# A nanobody against a Rokubacteria DUF4258 protein

Our target is a DUF4258 domain-containing protein from unclassified Candidatus Rokubacteria.

Target sequence: MILCVEPIRFTRHARNRMRRYRIGDALAEDAVRSADWEEPTVSGRLNCWKRVAERFLRVTVREEPERIVVISAVFKRQPPAGSAHP

Starting nanobody, numbered sequentially along the chain: QVQLAESGGGLVQPGGSLRLSCSASGGSLGITAYGWYRQAPGKQRELVASIISDYYGTTNYADSVKGRFTISRDNVEKRVYLEMNNLKPEDTAVYYCNAEERGVNYWGQGTQVTVSS

In silico complex, binder last:
Amino acid sequence: MILCVEPIRFTRHARNRMRRYRIGDALAEDAVRSADWEEPTVSGRLNCWKRVAERFLRVTVREEPERIVVISAVFKRQPPAGSAHP
Amino acid sequence: QVQLAESGGGLVQPGGSLRLSCSASGGSLGITAYGWYRQAPGKQRELVASIISDYYGTTNYADSVKGRFTISRDNVEKRVYLEMNNLKPEDTAVYYCNAEERGVNYWGQGTQVTVSS
């Protein structure tokens, strides 16, 4: 599969959040490339969600023509509202 | 802390129209975007329309509502509207107002829209 081949870059804010929550690059990239579910935001960004054991990783990205920029990442205890699964 | 309240939902026949309103109160000066989501029973919540608080007031719509729904904003009254025309049974859902401030999203309680013959 060759979808989502654009390079992923991280903002300083995203890096600070990832350090704070102990989120590694590989995990954040996995959420971006193969999210369990995705939801557009009112500000034109995309929330990529991935279940990680008992928690839910939300990675917020801005899609640009030649790259994907991670704006924020955070662990949540609950999935997005209405997400039936998992 | 931003608080949102929706109104204007109800029961309408197919082909009908409704106007939803959302009022924002409490600390709303930093809001960068507003929008409407909807959620039908058993389905994932869907972004329906959004409006950016930028210089141009950029809007976006879900494909399923383009040409039928219009989002607009009143900065003086701190209100956001969703004009819904040519309503269809598949538009039946709870509609939620959403506002984003500094990456934090605030949600209203929702207002029911039912489109039924």

Every structure and binding outcome here is computed, not measured.

## CDR1 and CDR2 around target Val42

We begin with G35N. Gly35, in the binder's CDR1, just grazes target Val42. With the parent, our best design so far, as the baseline, this swap sharply lowers predicted affinity. No reliable pose emerges, perhaps because there is no room here for a side chain.

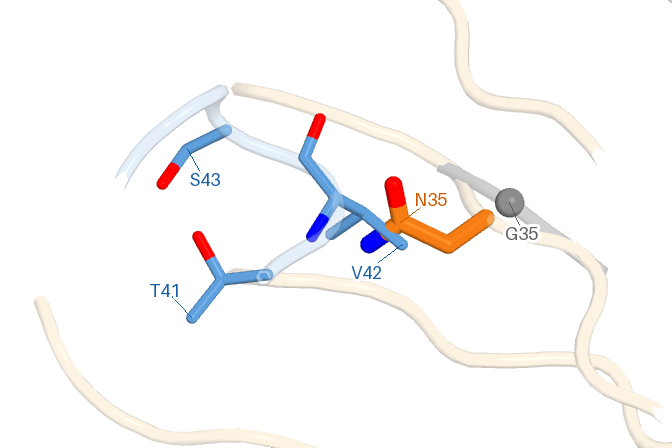
G35N on the parent's pose near target Thr41, Val42 and Ser43, with the old residue gray, the new orange and the target blue. These views use one predicted model apiece and draw its polar contacts as dashes; a bond that most other predictions lack is treated as absent in the text.

Now S50I, in CDR2, where the serine rests against target Val42. With this swap, the binder is predicted to grip the target far worse. It finds no convincing placement. Isoleucine would ordinarily suit a valine, so I suspect its bulk is the trouble.

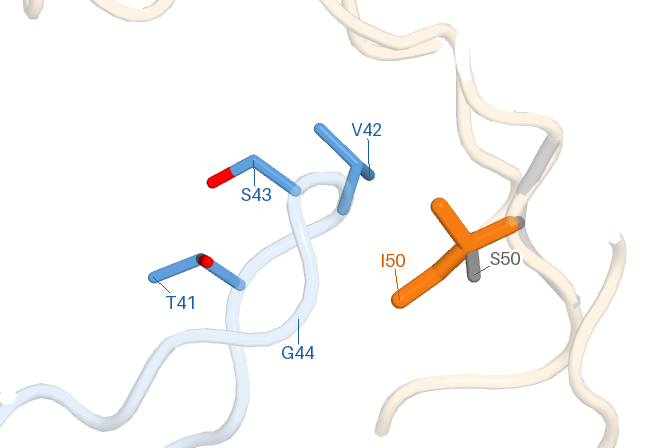
S50I on the parent's pose, with target Thr41 through Gly44.

Back in CDR1, Y34F removes the hydroxyl from a tyrosine that only brushes target Val42. This candidate roughly matches the parent in predicted binding. Phenylalanine keeps the faint contact, so the hydroxyl seems dispensable.

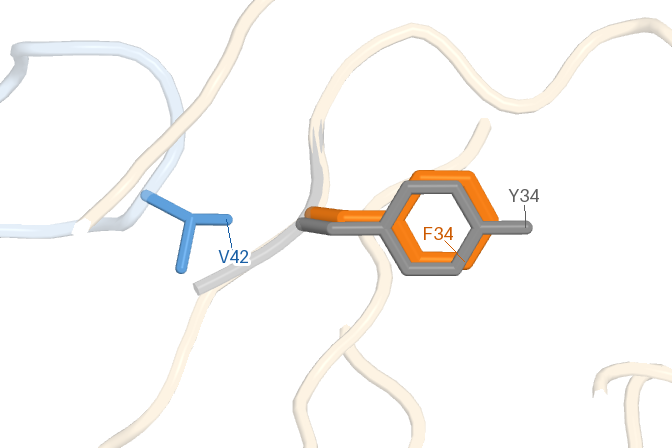
Y34F beside target Val42.

Y34M replaces that same lightly touching ring with a flexible chain. Predicted affinity stays about the same. Methionine still brushes Val42, although binder Gln44 loses its hydrogen bond to the backbone of target Glu38. Apparently the ring isn't essential either. We keep the tyrosine.

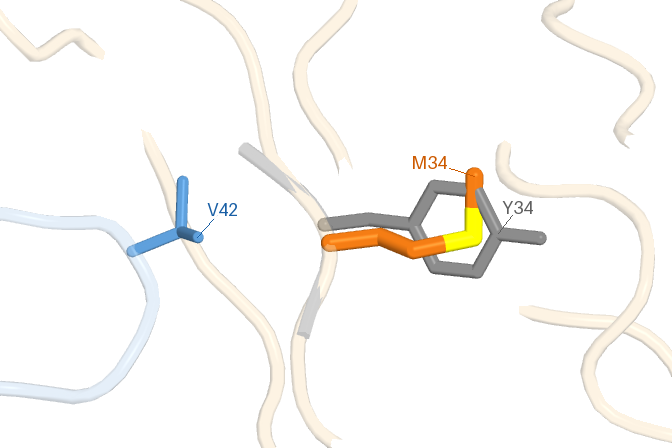
Y34M beside target Val42.

G35S puts a small polar side chain on the glycine that skims target Val42. Following this swap, the binder is predicted to bind more weakly. The pose changes, and serine has no lasting target contact. Even this modest addition may crowd the original fit.

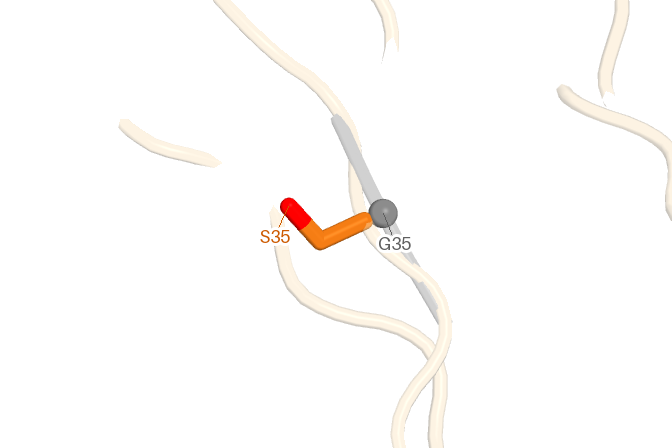
G35S with the parent laid onto the new pose, and no target residue close enough to draw.

## The loops around target Ser43 and Val42

In CDR3, E100M replaces a glutamate that hydrogen-bonds to target Ser43. We expect the target to be bound worse than by the parent. The binder shifts, leaving methionine just touching target Pro86. Methionine is a poor hydrogen-bond partner, so the swap probably removes a polar anchor.

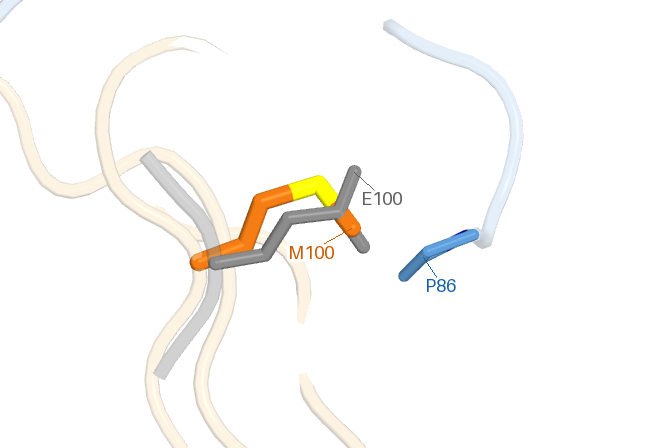
E100M near target Pro86, with the parent laid onto the new pose.

S50R trades the serine against target Val42 for a long, positive side chain. Relative to the parent, it lowers predicted affinity. The binder sits differently, with arginine grazing target His85. As with isoleucine, the space beside Val42 looks too tight.

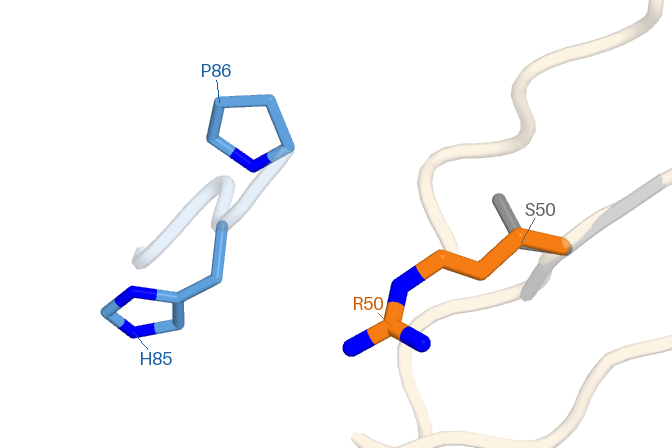
S50R near target His85 and Pro86, with the parent laid onto the new pose.

Nearby in CDR2, I52A shortens an isoleucine that leans on target Ser43. With alanine, the modelled grip is much worse. There is no trustworthy pose to inspect, but a methyl group probably cannot supply the packing that isoleucine does.

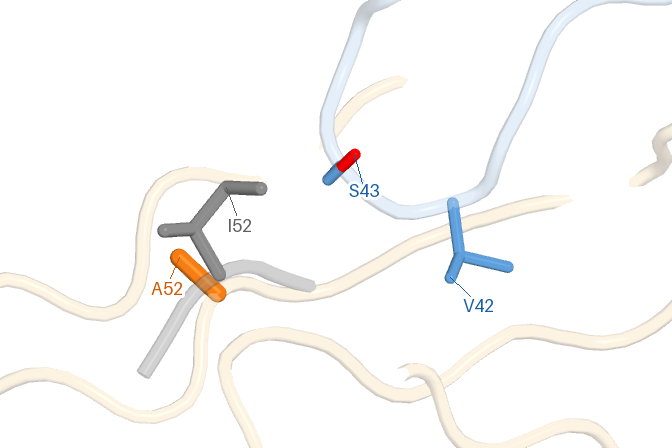
I52A on the parent's pose, with target Val42 and Ser43.

A33I makes the opposite exchange in CDR1, where alanine nestles against target Val42 and Ser43. This candidate underperforms the parent by a wide margin in predicted binding. No dependable pose appears. Alanine likely fills the available space already.

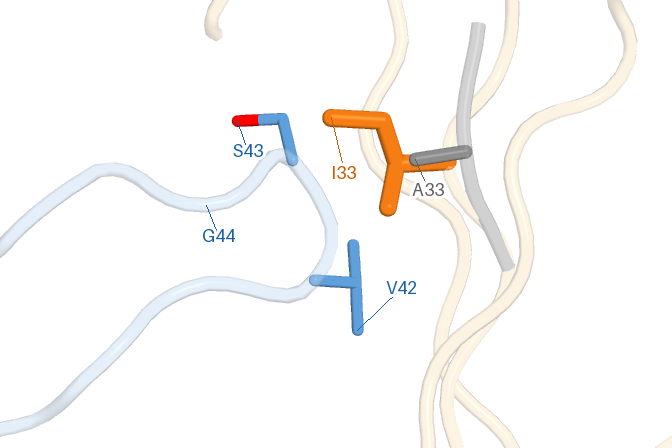
A33I on the parent's pose, with target Val42, Ser43 and Gly44.

S50D brings a negative charge to the serine's place against target Val42. Predicted affinity goes down steeply. Again we get no credible placement. Aspartate is larger than serine, and burying its charge beside a valine would add a further cost.

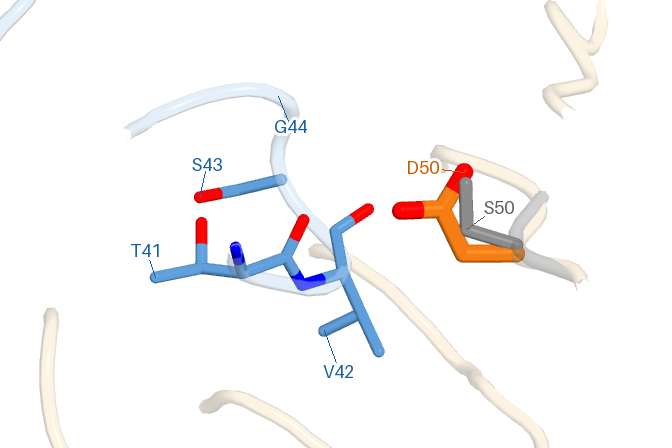
S50D on the parent's pose, with target Thr41 through Gly44.

## CDR3 and its neighbors across the binding face

Consider N105F, in CDR3, where asparagine makes only glancing contact with target Val42. Following this swap, the binder is predicted to bind more strongly. Phenylalanine lies against target Thr41, Asn47 and Arg58, while binder Glu100 gains hydrogen bonds to Thr41 and the backbone of Val42 and Ser43. Those target residues are polar, but their carbon atoms can support a flat ring, which may in turn steady CDR3. This candidate becomes the parent.

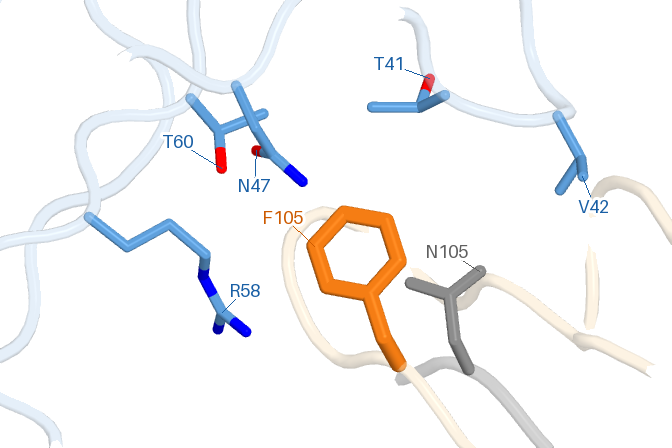
N105F among target Thr41, Val42, Asn47, Arg58 and Thr60.

On that parent, G35A adds just a methyl to the glycine skimming target Val42. The prediction is that the target will be bound far worse. No reliable pose forms. Since alanine suffers along with serine and asparagine, polarity cannot be the whole story; the position seems to need glycine's size or backbone freedom.

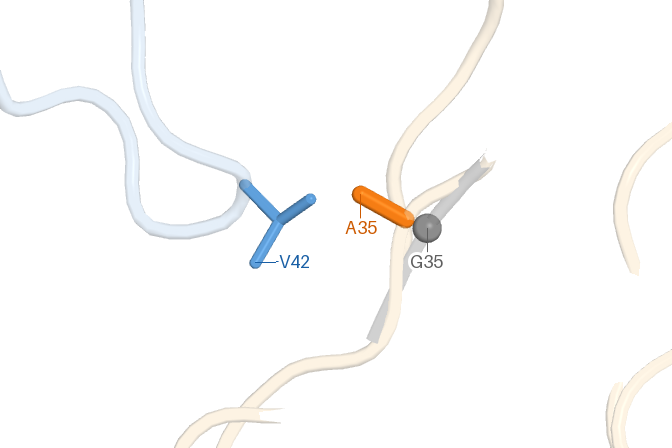
G35A on the parent's pose, with target Val42.

F105W enlarges the ring lying against target Thr41, Asn47 and Arg58. Against the parent, it greatly lowers predicted affinity. We get no convincing pose, which suggests that a patch suited to phenylalanine cannot accommodate tryptophan's double ring.

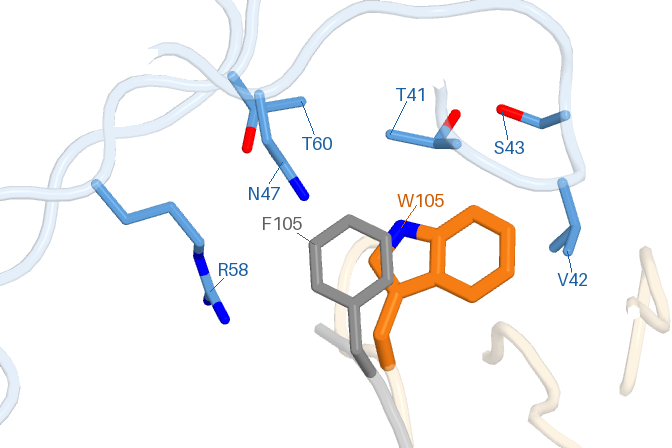
F105W on the parent's pose, with target Thr41, Val42, Ser43, Asn47, Arg58 and Thr60.

S50G removes the serine side chain that rests on target Val42. With this swap, the binder is predicted to grip the target better. Glycine itself hardly touches Val42, but in the binder's framework, Leu47 now meets target Thr41 and Val42, and Asn60 hydrogen-bonds to the Val42 backbone. Binder Glu100 gives up its own bond to that backbone and its packing against Ser43. My reading is that the extra room lets the target settle against the framework, consistent with every larger residue tried here doing worse. Our parent now carries S50G and N105F.

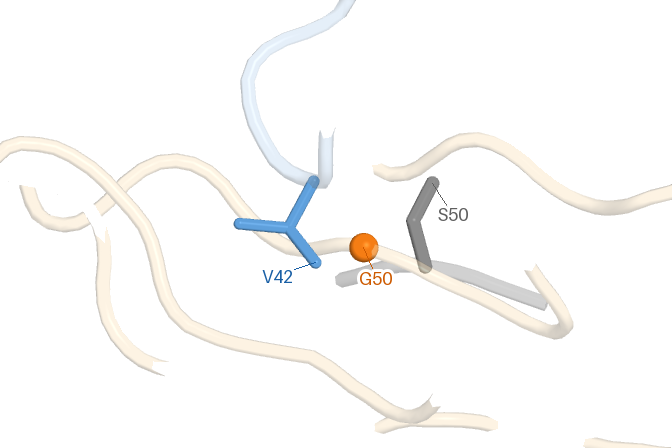
S50G beside target Val42.

In CDR3, G103L adds a side chain to a glycine whose backbone hydrogen-bonds to target Arg58. This candidate falls far short of the parent in predicted binding. The backbone bond survives, leucine contacts target Ile71, and binder Glu100 gains a salt bridge to target Arg45. But Glu100 loses its bond to target Thr41, and binder Arg102 leaves target His13. The contacts alone don't explain so large a drop; leucine may distort the loop.

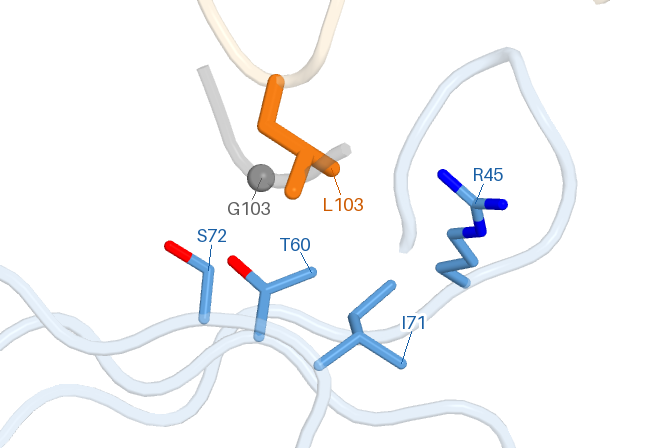
G103L with target Arg45, Thr60, Ile71 and Ser72.

N98D charges a CDR3 asparagine that sits against target Val42, while hardly changing its shape. Predicted affinity falls a long way. The binder adopts another pose, where aspartate forms salt bridges with target Arg9 and Arg67. Charge is probably unwelcome beside the valine, and the new bridges don't compensate.

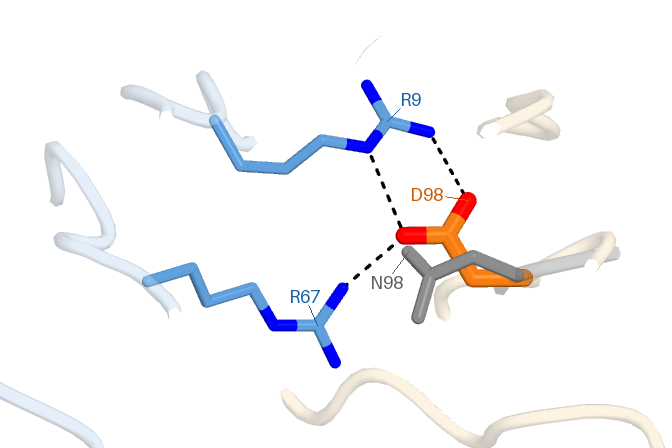
N98D with target Arg9 and Arg67, the parent laid onto the new pose.

F105H puts a smaller, more polar ring where phenylalanine meets target Thr41, Asn47 and Arg58. The binder is then expected to bind much more weakly. Histidine keeps only the Thr41 contact, and binder Arg102 loses touch with target His13. Taken with asparagine and tryptophan, this suggests the patch needs a nonpolar ring of just the right size.

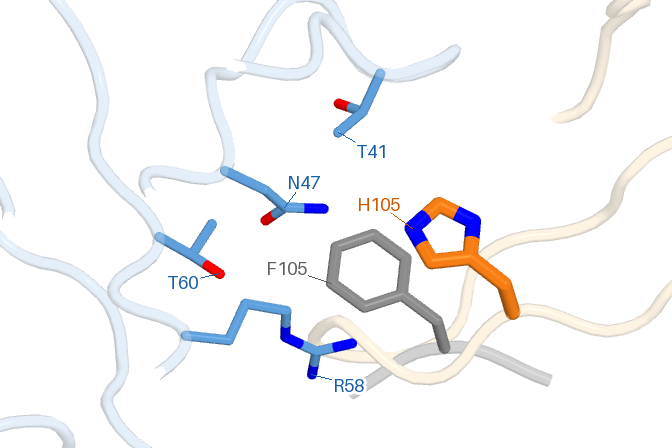
F105H with target Thr41, Asn47, Arg58 and Thr60.

We return to G35S, at the glycine beside target Val42, now with Gly50 and Phe105 in the parent. The target is predicted to be bound far worse. This time no dependable pose appears, so those swaps don't seem to relax the need for glycine.

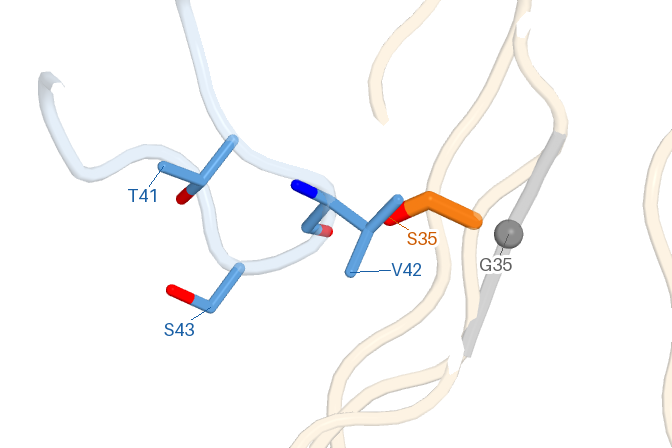
G35S on the parent's pose, with target Thr41, Val42 and Ser43.

## The whole interface

The best design carries S50G and N105F. Its predicted binding is far better than the start's, though the modelled interface is only moderately certain.

Final sequence: QVQLAESGGGLVQPGGSLRLSCSASGGSLGITAYGWYRQAPGKQRELVAGIISDYYGTTNYADSVKGRFTISRDNVEKRVYLEMNNLKPEDTAVYYCNAEERGVFYWGQGTQVTVSS

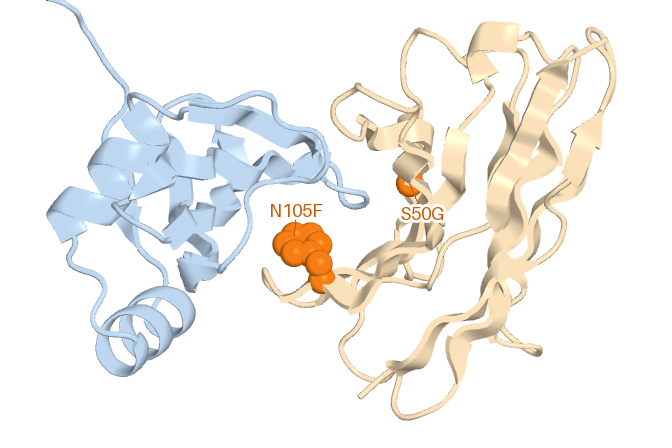
The final complex, with the target pale blue, the binder pale orange and the swapped positions as orange spheres.

So what does this target want? The predictions favor a close fit around its Val42–Ser43 loop. On the binder, that means glycine at 35 and 50, a small alanine at 33, isoleucine's bulk at 52 and a neutral asparagine at 98. Position 34 is more forgiving, accepting tyrosine, phenylalanine or methionine.

In CDR3, they favor Glu100 for hydrogen bonds to target Thr41 and Ser43, a glycine at 103 with its backbone bonded to target Arg58, and Phe105 against target Thr41, Asn47 and Arg58.

The framework contributes too, though no swap tests it. Binder Tyr37, Leu47 and Asn60 hold the target stretch from Glu39 to Val42, binder Arg45 pairs with target Glu39, and binder Gln39, Gln44 and Arg45 meet target Ala81 and Gly82.

The predictions argue against added bulk or charge beside Val42, trimming Ile52, making position 100 nonpolar, putting leucine at 103, and using a larger or more polar ring at 105.